# Side-chain changes in a nanobody designed against RelE

The target is the addiction module toxin RelE from Rhodospirillales.

Target sequence: MRVISKKKLRQFWEMQGRENSKTELEVWYDVTNKAQWQHFDDVKQSFGSRVDLAYGKTVFDVRNNKYRLICSIDYQRHGVLVLWIGTHKEYDELNKNKGKKLKEL

Starting nanobody, numbered sequentially like the target: EVQLVESGGGLVQPGGSLRLSCAASGRTISDYIMGWFRQAPGQEREFVALILWSGRIKDYSDSAKGRFTISRDNAKNTVYLQMNSLKPEDTGVYFCAASEGGDDDWDYWGQGTQVTVSS

A model of the two together, with the target as the first chain:
């Protein structure tokens, strides 16, 4: 898959207090970049219980439930758009009020 | 080899709206990721919005979300930015860009169109 963009991952782990996300985001990038996902079941095969759907977006659990990565996936053109990265706590804020802010991503 | 020309900029009052157009030539934009960027005087160029190939998947900066809408018409080889609820902070030169390659590589840029939001 073509990841748009690795820069957004790098900007996140370069933030103070987020440095421990780097290794797991790089692993996520390597798996995703090499993958040829045709549908969500392929994503689920790659990431198992660490991936789910929410409001048409694909949500990844990174570093044992410490971080969330939210993407939109184009299965026809093999594109993965990184919409948002944050802590689990920040994700809970997005998902409040029936996902109001999460839907707006 | 794709050439991008922006239009639709101008002077608008706060709370007003503008629609920017980006006409592409030389190649069809159907194979390109398209984006809008802006640059205020004395500031670095900043991301505003992007849109993937089919037009279904989009992303926005925090400042653009809920006010701006990117769209594309591959048949007309054109990308649009609808800007609503404009603020003085939105003032700047707006650039259209196209990416055919790597993750952060914007390969082609337009010359820009000036947007001024002032009372």

All structures and outcomes here are computational predictions, untested by experiment.

## 1. Position 53

The first variant changes W to N at position 53, in CDR2, and is strongly disfavored by the calculation. W53 lies against target D74, R77 and G79, whereas the variant has no reliable pose. A small amide probably cannot replace the broad indole surface.

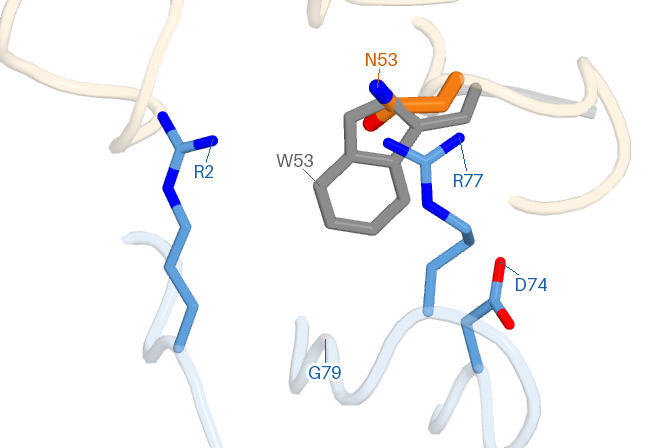
W to N at 53, overlaid on the earlier pose near target R2, D74, R77 and G79, with the old side chain gray, the new orange and the target blue. Here and below, any dashes link polar atoms that lie close in one sampled model; the text goes by what most predictions agree on, which may be fewer bonds.

## 2. Position 104

Changing D to E at position 104, in CDR3, gives a predicted loss. D104 hydrogen-bonds to target S5 and the backbone of K7, and rests against K7. The variant cannot be placed confidently. Since the charge is unchanged, the extra methylene may carry the carboxylate past its partners.

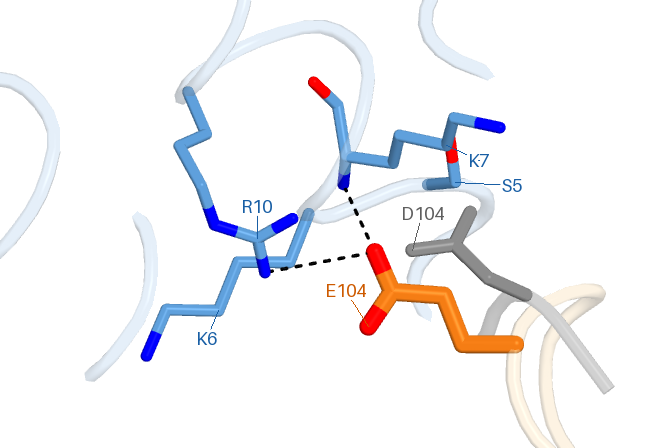
D to E at 104, beside target S5, K6, K7 and R10.

## 3. Position 50

With L to E at position 50, in CDR2, the modelled interaction gets much weaker. L50 makes a nonpolar contact with target L81, and the variant's pose is uncertain. Burying a carboxylate against leucine is likely to be costly.

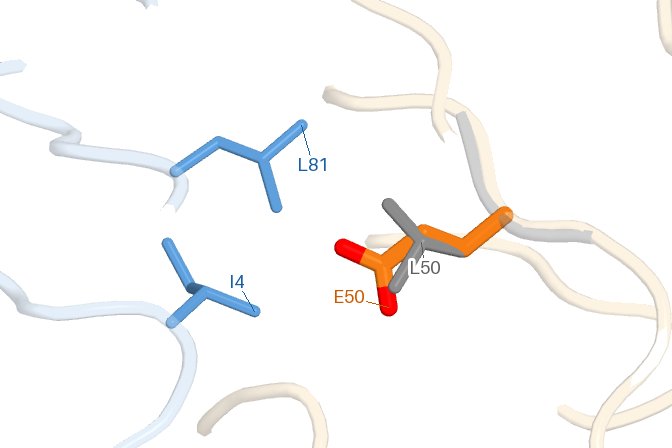
L to E at 50, overlaid on the earlier pose near target I4 and L81.

## 4. Positions 31, 99 and 103

Together, D to N at position 31 (CDR1), S to Y at 99 and D to S at 103 (both CDR3) are expected to reduce affinity sharply. D31 forms a salt bridge with target R77, S99 hydrogen-bonds to target R2, and D103 contacts target S5 and the K6 backbone. No dependable pose emerges. Removing two acids from a basic surface may hurt, as may the added bulk, but the effects cannot be separated.

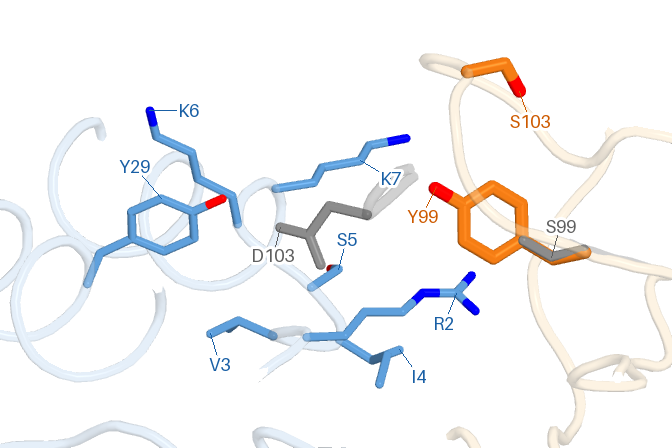
S to Y at 99 and D to S at 103, overlaid on the earlier pose near target residues 2–7 and Y29.

## 5. Position 58

For K to R at position 58, in CDR2, the predicted effect is positive. Both side chains are basic and only graze target L81 and L83, so the contacts offer no explanation. This variant replaces the starting sequence as the working design.

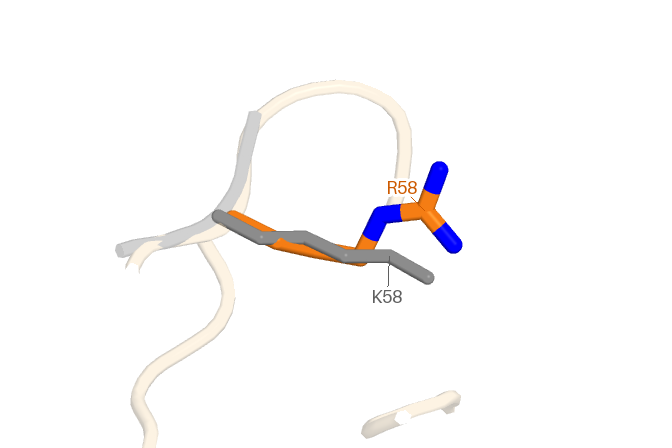
K to R at 58, with no target residue near enough to draw.

## 6. Positions 54, 99 and 104

Combining S to N at position 54 (CDR2), S to A at 99 and D to E at 104 produces a large predicted loss. S54 scarcely reaches target D74, but S99 and D104 hydrogen-bond to target R2 and K7, respectively. The pose becomes uncertain. Alanine lacks the hydroxyl, and E104 was already disfavored alone, although no single cause is established.

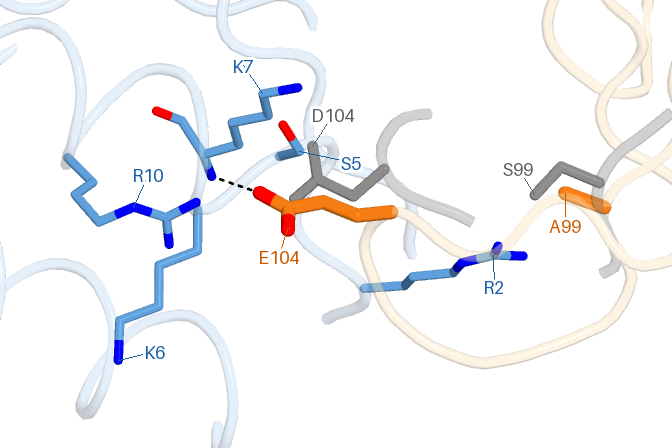
S to A at 99 and D to E at 104, near target R2, S5, K6, K7 and R10.

## 7. Position 54

The calculation strongly disfavors S to D at position 54 on its own. A marginal neighbor of target D74 becomes an acid, and no trustworthy pose is found. Repulsion is plausible in this setting, though unconfirmed.

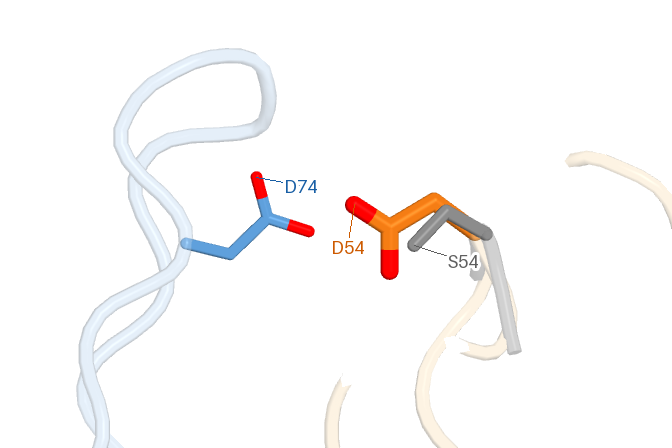
S to D at 54, overlaid on the earlier pose beside target D74.

## 8. Positions 54, 57 and 100

S to D at position 54, now with I to L at 57 (CDR2) and E to M at 100 (CDR3), yields a predicted gain. M100 makes a backbone hydrogen bond to target R2, which E100 only brushed, and binder D103 gains a hydrogen bond to target Y29. L57 keeps target S72 and D74 but releases I73 and L81; binder L50 also leaves L81.

D54 sits near the like charge of target D74, so its companions presumably offset or relieve that cost, though neither can be credited alone. All three changes enter the working design.

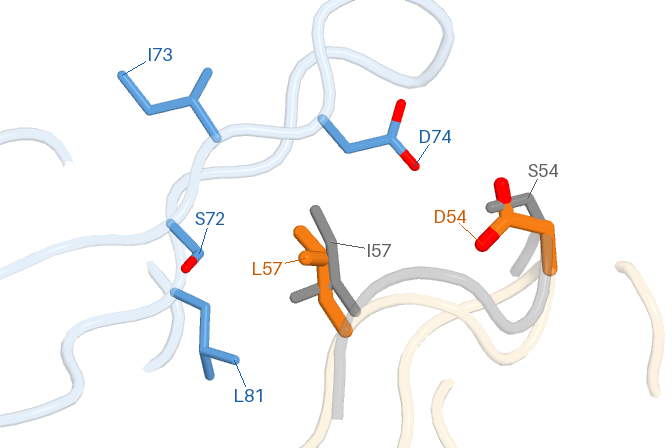
S to D at 54 and I to L at 57, near target S72, I73, D74 and L81.

## 9. Position 104

The modelled interaction weakens greatly with D to L at position 104. In the working design, D104 hydrogen-bonds to target S5 and the K7 backbone and forms a salt bridge with target R10. Leucine merely rests on target I4 and S5. Binder L52 and W53 gain contact with I4, while the L52 contact with target L81 and the D103 bond to target Y29 disappear. With glutamate also disfavored, the site appears to need both aspartate's polarity and its short reach.

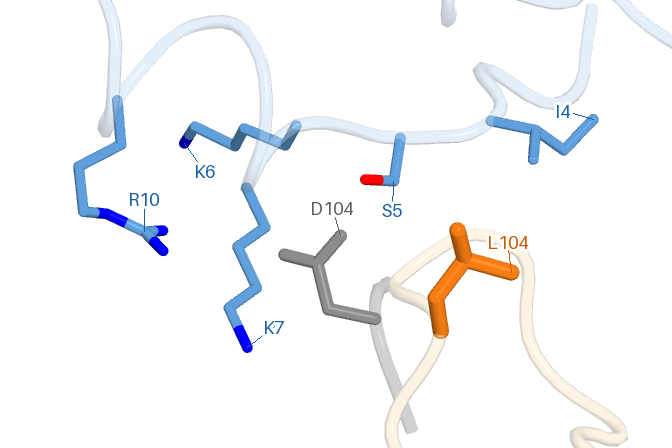
D to L at 104, among target I4, S5, K6, K7 and R10.

## 10. Position 102

G to Y at position 102, in CDR3, is expected to enhance affinity. Glycine hardly meets target R2, whereas tyrosine lies against it, and aromatic rings generally pair well with arginine. Binder D104 trades its bond to target S5 for contacts with K6, including a backbone hydrogen bond. Binder L52 loses target L81, and D103 loses target Y29. Y102 is carried forward.

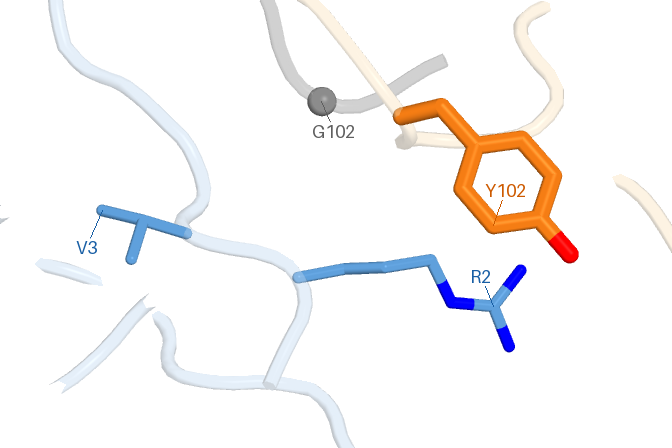
G to Y at 102, beside target R2 and V3.

## 11. Positions 55 and 56

The pair G to P at position 55 and R to D at 56, both in CDR2, is favored by the calculation. Neither position holds a steady target contact before or after. Binder L52 regains target L81, while W53 leaves target D74. An indirect effect on loop shape or overall charge is possible, but the contacts do not settle it. Both changes join the working design.

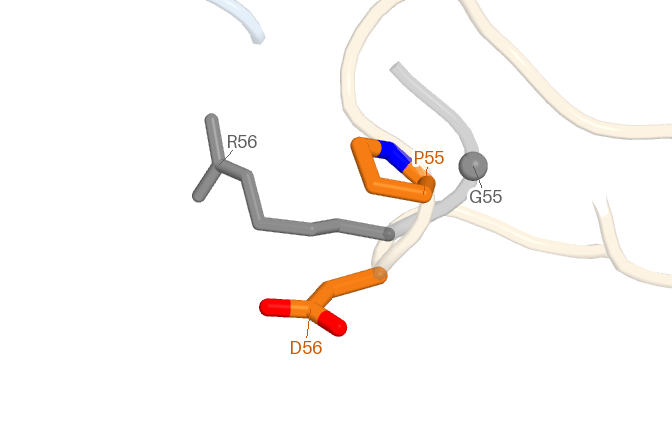
G to P at 55 and R to D at 56, with no target residue within drawing range.

## 12. Positions 57 and 102

For L to I at position 57 with Y to S at 102, the predicted effect is strongly negative. I57 recovers target L81, but S102 abandons target R2. Elsewhere, binder L50 moves from target I4 to L81, D103 gains target I4 and S5, W53 loses target G79, and D104 no longer rests on target K6. Losing the ring is a plausible contributor, given variant 10, but is not isolated here.

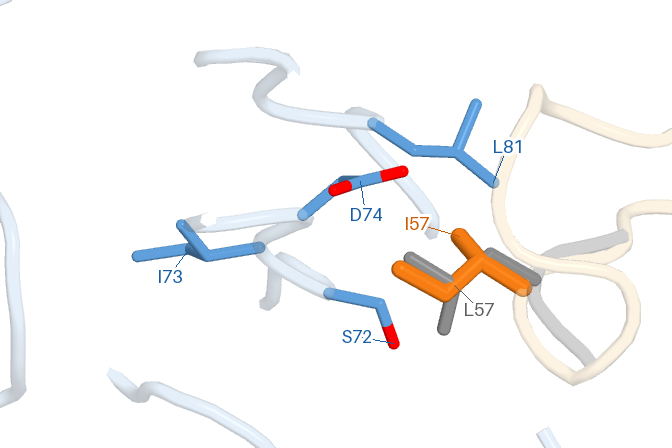
L to I at 57, near target S72, I73, D74 and L81.

## 13. Positions 52 and 53

A large predicted loss follows L to F at position 52 with W to A at 53, both in CDR2. L52 touches target L81, and W53 now covers target R2, R77 and G79. The variant has no credible pose. Removing the indole echoes variant 1, though phenylalanine might also crowd the interface.

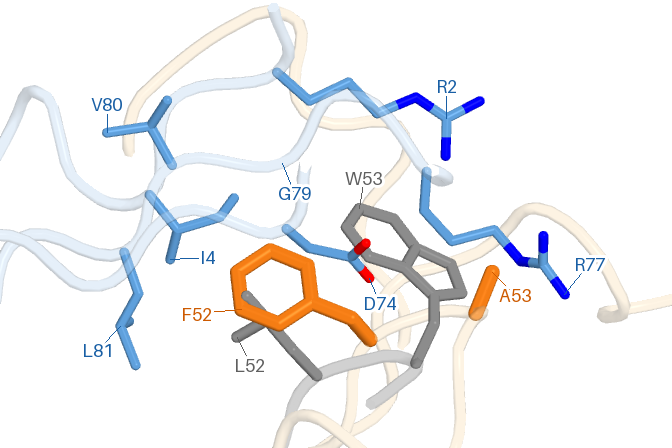
L to F at 52 and W to A at 53, near target R2, I4, R77, G79 and L81.

## 14. Position 59

D to Y at position 59, in CDR2, is expected to reduce affinity greatly. D59 forms a salt bridge with target K8 while lying against target L81 and L83. Tyrosine leaves the pose unresolved, perhaps because it removes the charge and adds bulk.

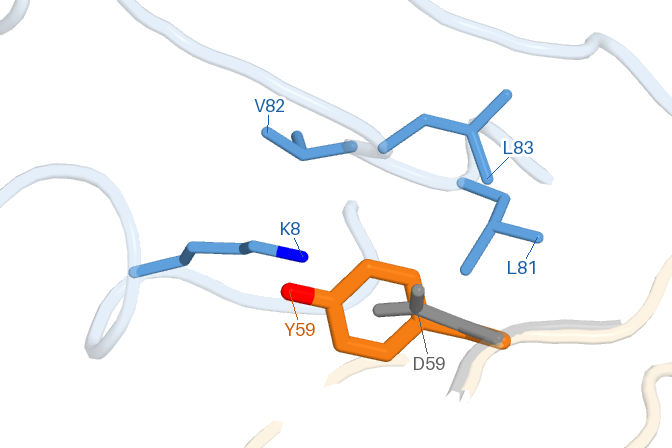
D to Y at 59, overlaid on the earlier pose near target K8, L81, V82 and L83.

## 15. Position 54

D to P at position 54 is heavily disfavored by the calculation. It removes the like charge beside target D74, yet the binder cannot be positioned reliably. Proline, directly before P55, may distort the loop that presents W53.

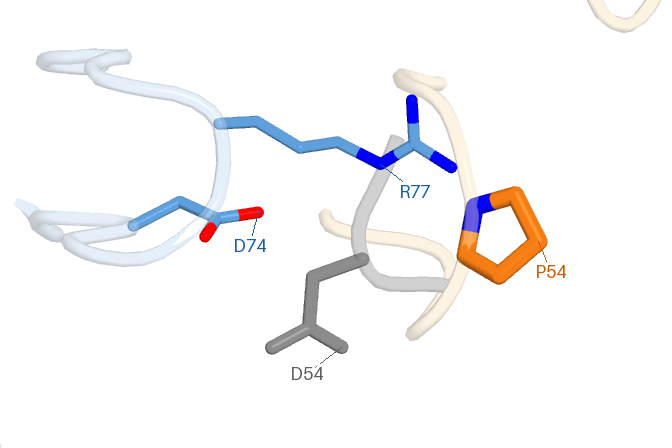
D to P at 54, near target D74 and R77.

## 16. Positions 100 and 104

With M to E at position 100 and D to L at 104, the modelled interaction becomes far weaker. E100 loses the backbone bond to target R2, and L104 only skims target I4, where D104 bonded to the backbone of target K6 and K7. The pose shifts: binder S30 and D31 release target R77, and I33 leaves target I4, despite new contacts from binder L50, K65 and Y102. L104 was disfavored alone, so the share due to E100 is unclear.

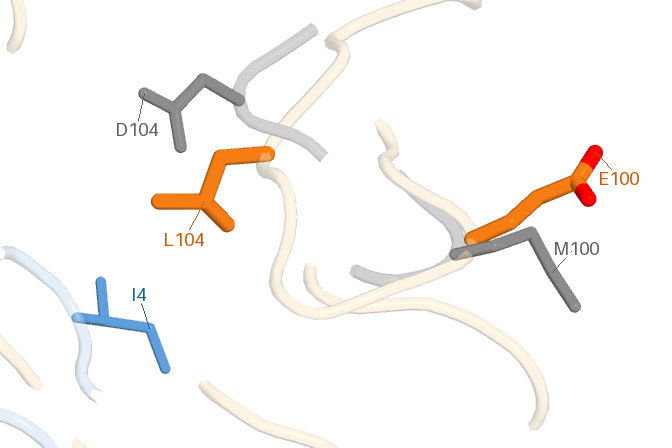
M to E at 100 and D to L at 104, near target I4, with the earlier binder overlaid on the new pose.

## The resulting design and the target's preferences

Variant 11 is the best overall, with a confidently modelled interface and a large predicted gain over the start. It carries D54, P55, D56, L57, R58, M100 and Y102.

Final sequence: EVQLVESGGGLVQPGGSLRLSCAASGRTISDYIMGWFRQAPGQEREFVALILWDPDLRDYSDSAKGRFTISRDNAKNTVYLQMNSLKPEDTGVYFCAASMGYDDDWDYWGQGTQVTVSS

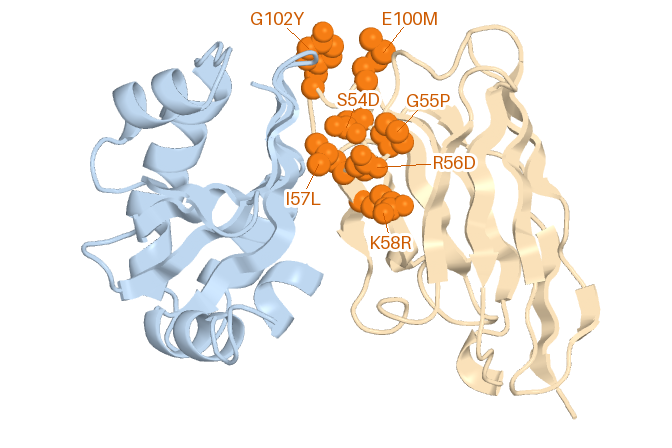
The final complex, with the target pale blue, the binder pale orange and the changed side chains as orange spheres.

The predictions favor short acids facing the target's basic segment: binder D104 at the backbone of K6 and K7, and D59 at K8. They also favor aromatic surfaces, with binder W53 over target R2, R77 and G79, and Y102 against R2. Nonpolar L50 suits the target's I4 and L81 patch, which binder I33 and L52 share.

Other modelled contacts lack individual tests: binder S30 and D31 with target R77, L57 with target S72 and D74, the M100 backbone with target R2, and framework K65 with target E104 and L105.

The calculation disfavors shrinking W53, placing an acid at 50, replacing D104 with glutamate or leucine, and introducing tyrosine at 59 or proline at 54. Aspartate at 54 is favored only in combination, so it should not be assumed to help alone.